The starting design was an antibody Fv that sat against a macrophage migration inhibitory factor-like protein from Pentapetalae, on a patch of loops and helices beside the target's N-terminus. All structures and binding outcomes described here were predicted by a model rather than measured.

Target sequence: MPCLNISTNVSLEGVDTSSILSEATSTVAKIIGKPESYVMIVLKGSVPISFGGTEQPAAYGELVSIGGLNPDVNKKLSASIATILESKLKVPKSRYFLKFYDAKASDLTS

Starting design: VH: EVQLQQSGPELVKPGASVKISCKASGYTFTKFPMNWVKQSHGKNLEWIGLIRPYDDKTRYNQKFKGKATLTVDKSSRTAYMELLSLTSEDSAVYYCARESELDPIFAVWGAGTTVTVSS VL: DIQMTQTTSSLSASLGDRVTISCRASQDIRDYLHWYQQKPDGTVNLLIFYSDELNSGVPSRFSGSGSGTDYSLTISNLEQEDIATYFCQQWFGDSATFGGGTKLEIK

This is the structural model for those sequences.
Amino acid sequence: MPCLNISTNVSLEGVDTSSILSEATSTVAKIIGKPESYVMIVLKGSVPISFGGTEQPAAYGELVSIGGLNPDVNKKLSASIATILESKLKVPKSRYFLKFYDAKASDLTS
Amino acid sequence: EVQLQQSGPELVKPGASVKISCKASGYTFTKFPMNWVKQSHGKNLEWIGLIRPYDDKTRYNQKFKGKATLTVDKSSRTAYMELLSLTSEDSAVYYCARESELDPIFAVWGAGTTVTVSS
Amino acid sequence: DIQMTQTTSSLSASLGDRVTISCRASQDIRDYLHWYQQKPDGTVNLLIFYSDELNSGVPSRFSGSGSGTDYSLTISNLEQEDIATYFCQQWFGDSATFGGGTKLEIK
């Protein structure tokens, strides 16, 4: 059950969010090796963010997964999501972080 | 308590079809995919495919495309598998299995339905 | 397709023994490996998921280990109720495949 939660200070007004959600879903599923039906993407726009003393476009993400995370996978995920956010939301890759949480099944419930 | 109640044994002739059922109780039926697994000769387990009751989307093991058809009836909380053009190779025990809460793991199994194909 | 191999098809042991059942994948499955117990009456139970996580209600004498392509199920202090066939199963990506099973008999 991978869940990617992204917050950005960029406005989502007029943005094709379905395209972002779809591309992020496919990317996470392929890299982690789990079916898309188990992937959740949460995208929050217009969130106040300061990074390095400026409010220029930025994003912060968290990815929770029950297994399937390691340094190589995490690097690929971070790079691929950064590319999506840059192309779709104009967030520079240098102003984006992704934190990874390797969860136990007992830590998550619905 | 989560339970999967499968239909009884089937004795069928070659060339016929058969439809077996798996009735779910004790959970929200539309929340979880239902999987089907074939066991040949009391040994080999093979994943047949799954169906999502929410939207009827299916995914099949390539080996069983054209052989198995998966459906659900949401009102009766029942999953079905139909096997077509039966041969002796289809004689097996067939299990339904519900996935775990969050991941594609077969957490709850039915008791199995024996299908015997004989002339 | 990812092939799962359990080279030991049958295993005999005594009550109180420790046994280890092996499972090998044809490629790295990144710990997407689960263990099932099938009792003689056909009842199937999930024991271990993601290589080493014990399912709720499963006795602590069951444990799993391994990574990459090589995985193991260990049963310590064997009991009569452990007479069963044990299957490994992977679900890396879009489809599941099972090992051939290891039948455990107790002398």

Numbering is sequential along each chain. Heavy-chain CDR-H3 reached target M1, K34, P35, Y38, I66 and the tail from L108 to S110. The light-chain loops lay mainly along target I31 to K34, with further contacts at target I66, G68 and V73.

The first design made the heavy-chain replacements E101→D and L102→Y. The glutamate had hydrogen-bonded to target T109 and S110, and the leucine had nestled among target M1, I66, L108 and T109. The design ranked lower than the start, which remained the parent sequence. No reliable binding geometry emerged, but a bulky phenol may have fitted poorly in the leucine's largely nonpolar niche.

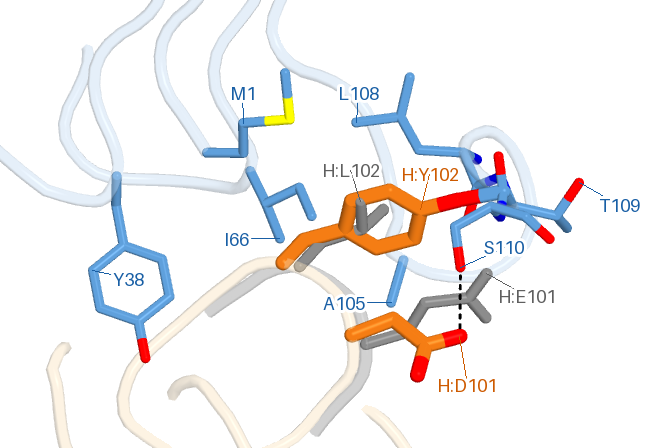
Heavy-chain L102→Y and E101→D, with old side chains in gray, new ones in orange, and target residues including M1, I66, L108 and S110 in blue. In every panel, a dashed line is a polar contact in that particular model; the discussion ignores those that don't recur across predictions.

The next design paired heavy-chain E99→M and D103→W. The glutamate had hydrogen-bonded to target Y38, while the aspartate had formed a salt bridge with target K34, bonded to the target M1 backbone and touched target I66. The modelled interaction got much weaker, and both replacements were dropped. The antibody's placement was uncertain, leaving the lost glutamate bond and the size of tryptophan as possible causes.

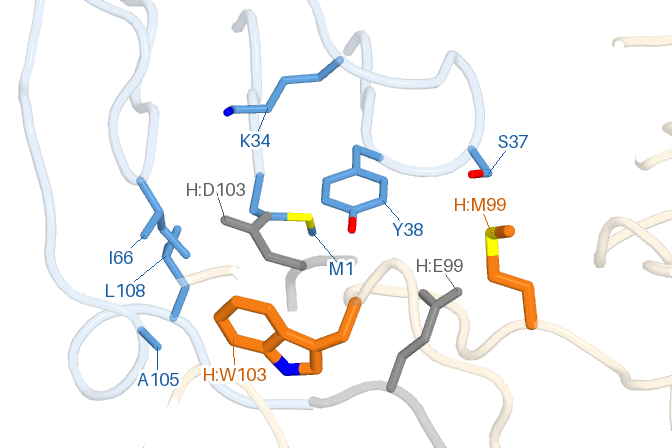
Heavy-chain D103→W and E99→M near target M1, K34, Y38 and I66.

Heavy-chain L102→A shortened the side chain lying against target I66 and L108, and light-chain F92→Y added a hydroxyl to the ring resting on target G33. This design was far inferior by the score and was discarded. Its contacts could not be assigned, although alanine plausibly left a hydrophobic space unfilled.

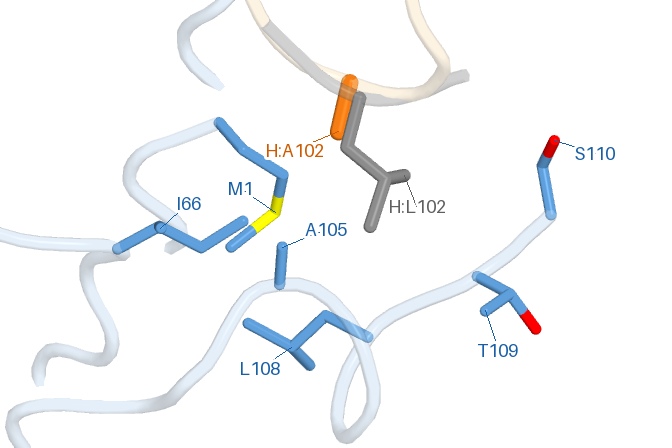
Heavy-chain L102→A among target M1, I66, L108 and T109.

In light-chain CDR-L3, G93→D and D94→S replaced a glycine that shared a backbone hydrogen bond with target G33 and an aspartate that only grazed target P35. The pair was predicted to destabilize the complex greatly, so the parent sequence stood. No dependable structure resulted. Glycine permits backbone shapes that other residues resist, and this loop may have relied on that freedom.

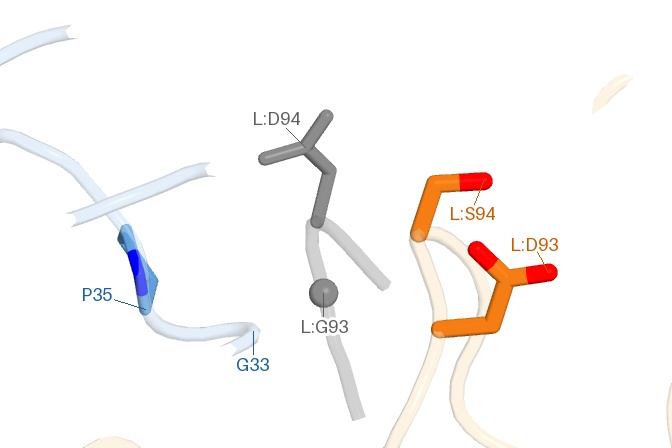
Light-chain G93→D and D94→S beside target G33 and P35.

Heavy-chain K31→N and D103→N put neutral amides in place of the lysine bonded to target S110 and the aspartate paired with target K34. The design ranked lower and was not kept. With the pose unresolved, one possibility was that the asparagines gave up polar interactions without adding nonpolar packing in return.

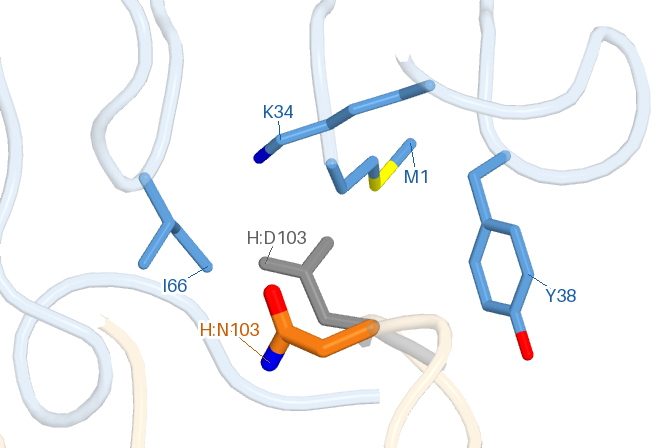
Heavy-chain D103→N with target M1, K34, Y38 and I66.

Another design removed two heavy-chain acids through E101→N and D103→F, the first a partner of target T109 and S110, the second of target M1, K34 and I66. It ranked about level with the parent sequence, which was retained. Heavy-chain N101 still bonded to target S110, and heavy-chain F103 lay against target K34 and I66. The heavy-chain backbone gained hydrogen bonds to target Y38, and light-chain Y50 engaged target G67 and G68. However, light-chain Y32 left target G68, and light-chain G93 lost its bond to target G33. Gains and losses apparently balanced, suggesting that an aromatic ring against the lysine's hydrocarbon stem could stand in for the salt bridge.

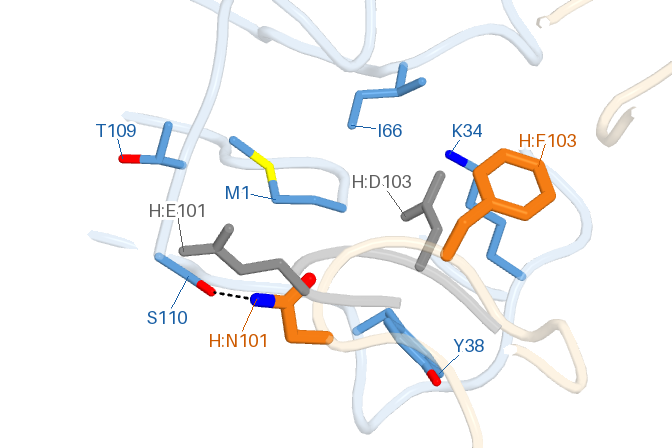
Heavy-chain D103→F and E101→N near target K34, I66, T109 and S110.

Heavy-chain L102→R and D103→N changed the leucine contacting target I66 and L108 together with the aspartate facing target K34. A much weaker modelled interaction followed, and neither replacement was carried forward. The binding mode was unclear, but placing a charged guanidinium among nonpolar residues was probably costly.

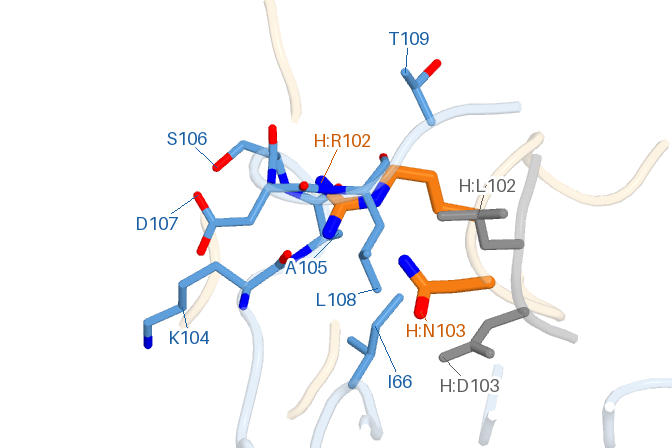
Heavy-chain L102→R and D103→N, overlaid on the earlier design's pose, with target I66 and K104 through T109.

Heavy-chain E101→K reversed the charge beside target T109 and S110, while light-chain Y32→F altered a tyrosine that bonded to the target I32 backbone and covered target I32, G33, K34 and G68. The ranking was essentially unchanged, and the parent sequence stayed. The phenylalanine kept the packing without the hydrogen bond, and the lysine merely leaned on target S110. Light-chain E53 gained contact with target K104 as heavy-chain L102 lost target T109. Neither the acid nor the hydroxyl appeared essential.

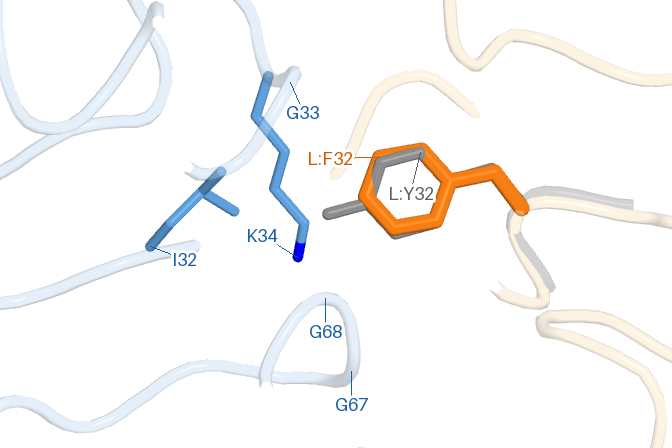
Light-chain Y32→F against target I32, G33, K34 and G68.

Heavy-chain E101→Q was then combined with light-chain Y32→H and F49→I. The old residues had touched the target's tail, its I32 to K34 stretch and its helical A105, respectively. This combination ranked far lower and was set aside. No trustworthy contacts were available to explain it. Since the heavy-chain position had tolerated other residues, losing large aromatic surfaces from the light chain seemed the likelier cause.

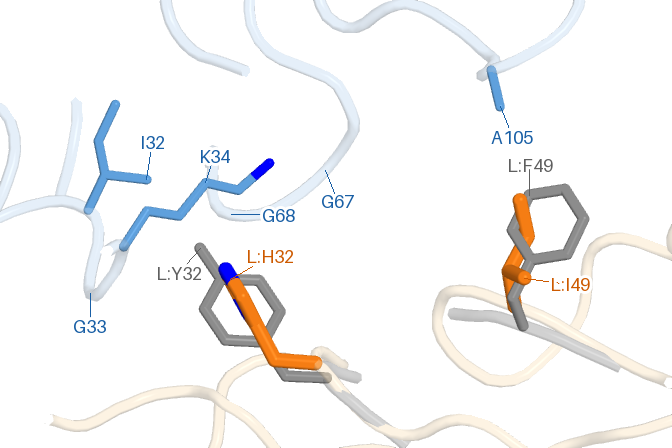
Light-chain Y32→H and F49→I with target I32, G33, K34 and A105.

The following design joined heavy-chain E101→S and D103→F with light-chain W91→Y. The acids had engaged the target's tail and its K34, respectively, and the tryptophan had only brushed target G33 and P35. These replacements were predicted to stabilize the complex greatly, and all three entered the parent sequence. Heavy-chain S101 bonded to target S110, heavy-chain F103 covered target K34 and I66, and light-chain Y91 settled onto target P35. The heavy-chain S100 backbone also bonded to target Y38, heavy-chain P104 reached target K34, and light-chain Y50 met target G67, though light-chain Y32 lost target G68. The same phenylalanine had appeared in a level-ranking design, so the gain probably depended on the compact serine, the tyrosine's fit against proline, or the combination.

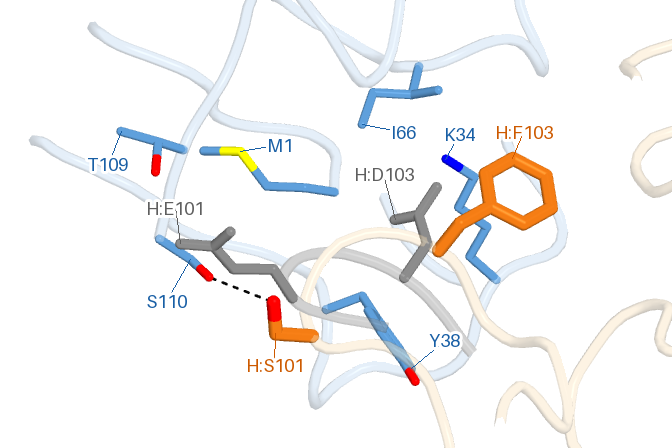
Heavy-chain D103→F and E101→S near target K34, Y38, I66 and S110.

On this new parent sequence, light-chain D31→R and F92→L replaced an aspartate with no persistent target contact and the phenylalanine over target G33. The result was superior by the score, and both were kept. Leucine occupied the same spot on target G33, and arginine found no steady partner. The contacts did not explain the gain, but they suggested that an aromatic ring was unnecessary there.

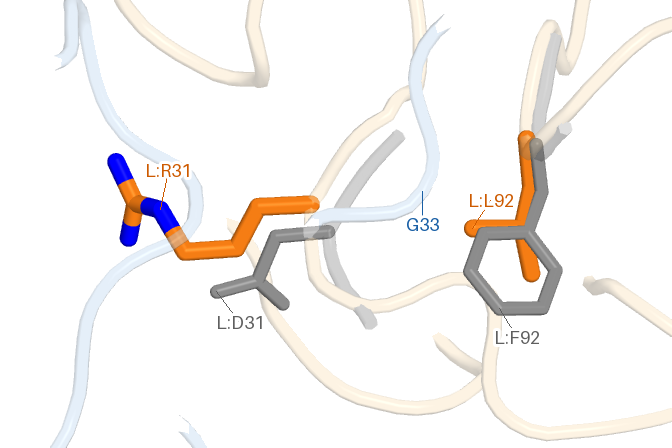
Light-chain F92→L and D31→R with target G33.

Heavy-chain E99→L and P104→D altered the glutamate that bonded to and rested against target Y38, and the proline seated on target K34, P35 and Y38. The modelled interaction became far weaker, and the design was dropped. It could not be placed with confidence. Both replacements may have mismatched the surface, since a leucine side chain cannot accept a hydrogen bond and aspartate brings charge where a nonpolar ring had fitted.

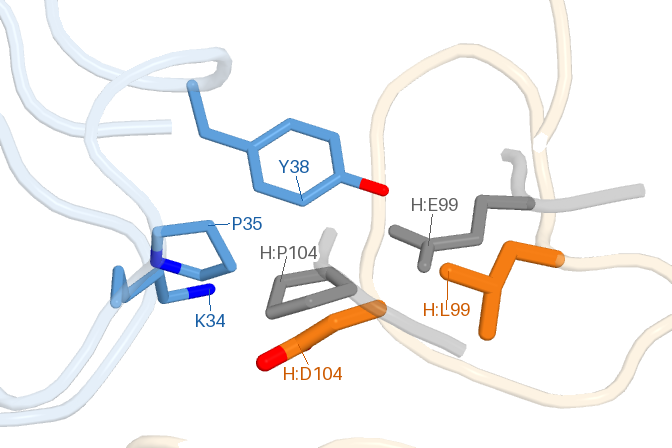
Heavy-chain P104→D and E99→L beside target K34, P35 and Y38.

Heavy-chain P104→T changed that same proline, alongside light-chain G93→R at the glycine bonded to target G33. The design fell far below the parent sequence in rank and was not adopted. Threonine still touched target P35 and Y38 but lost target K34, and light-chain Y91 came away from target P35. Arginine preserved the backbone bond, pressed against target G33 and added a hydrogen bond to the target K30 backbone. That extra bond apparently could not offset poorer packing or the loss of the loop-shaping proline and glycine.

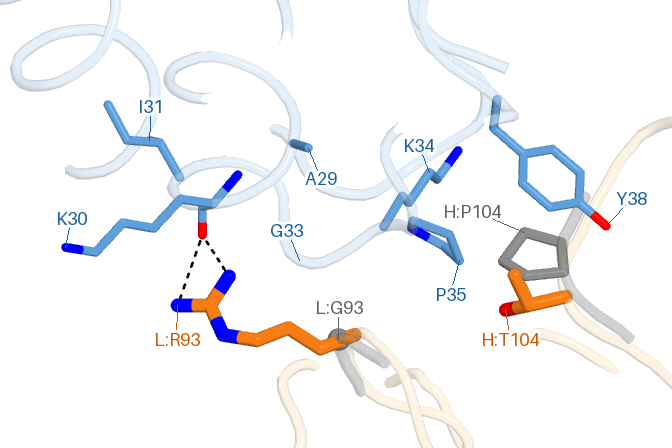
Light-chain G93→R and heavy-chain P104→T with target K30, G33, K34, P35 and Y38.

Heavy-chain S100→T was tried with light-chain R30→F. The serine's backbone had bonded to target Y38, and the arginine had donated hydrogen bonds to the backbone of target I31 and I32. A large destabilization of the complex was predicted, leaving the parent sequence in place. The geometry was too uncertain to read, but phenylalanine cannot satisfy carbonyls at a helix end as arginine can, and the branched threonine may also have strained CDR-H3.

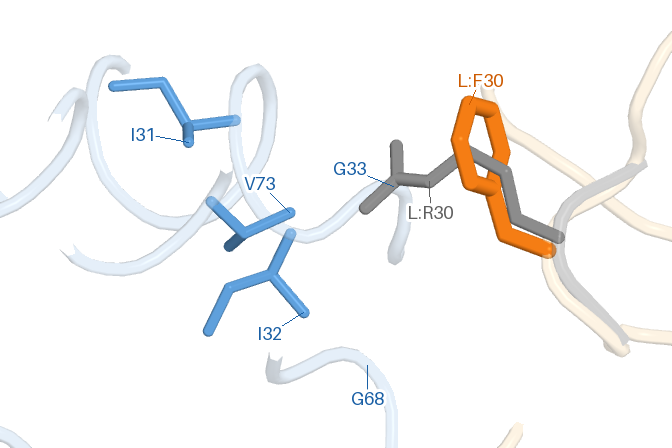
Light-chain R30→F, overlaid on the earlier design's pose, with target I31, I32 and V73.

Heavy-chain K31→R and light-chain A96→I replaced two residues that had no lasting target contact in the current parent sequence. The modelled interaction got stronger, and both were retained. Arginine formed a hydrogen bond to target S110, while isoleucine made no consistent contact. The longer reach of arginine was a plausible reason, although an indirect effect of isoleucine could not be excluded.

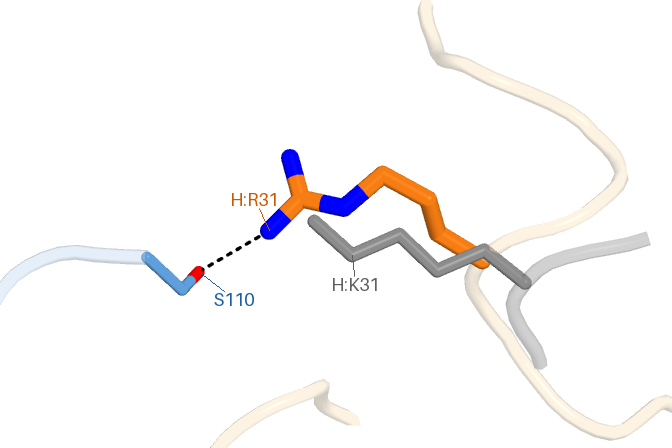
Heavy-chain K31→R beside target S110.

That design was the best overall, ranking far above the start with a confidently predicted interface. It carried heavy-chain K31→R, E101→S and D103→F, and light-chain D31→R, W91→Y, F92→L and A96→I.

Final design: VH: EVQLQQSGPELVKPGASVKISCKASGYTFTRFPMNWVKQSHGKNLEWIGLIRPYDDKTRYNQKFKGKATLTVDKSSRTAYMELLSLTSEDSAVYYCARESSLFPIFAVWGAGTTVTVSS VL: DIQMTQTTSSLSASLGDRVTISCRASQDIRRYLHWYQQKPDGTVNLLIFYSDELNSGVPSRFSGSGSGTDYSLTISNLEQEDIATYFCQQYLGDSITFGGGTKLEIK

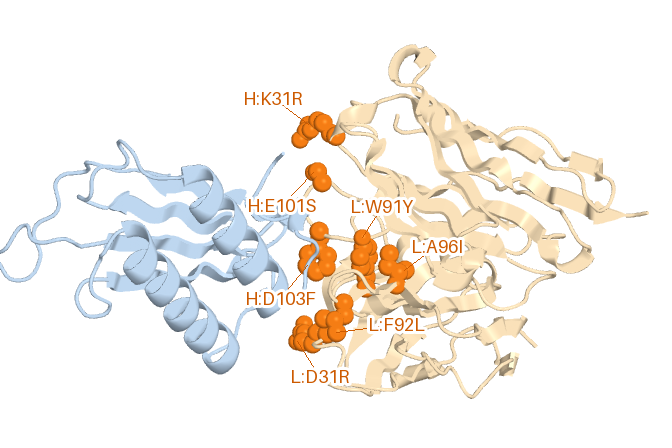
The whole final complex, with the target in pale blue, the binder in pale orange and side chains that differ from the start as orange spheres.

Against this target, the predictions favored a nonpolar CDR-H3 core: heavy-chain L102 on target I66 and L108, heavy-chain F103 on target K34 and I66, and heavy-chain P104 on target K34, P35 and Y38. Around it they favored aromatic rings at light-chain 32, 50 and 91, with leucine sufficient at light-chain 92. The preferred polar anchors were heavy-chain E99 and the heavy-chain S100 backbone for target Y38, heavy-chain R31 and S101 for target S110, and light-chain R30 and G93 for the target backbone from I31 to G33.

Because replacements always came in groups, individual assignments remained inferences. Acids at heavy-chain 101 and 103 appeared dispensable. The predictions disfavored designs that replaced heavy-chain E99, L102 or P104, put asparagine or tryptophan at heavy-chain 103, gave up light-chain R30 or G93, or shrank light-chain Y32 and F49 together.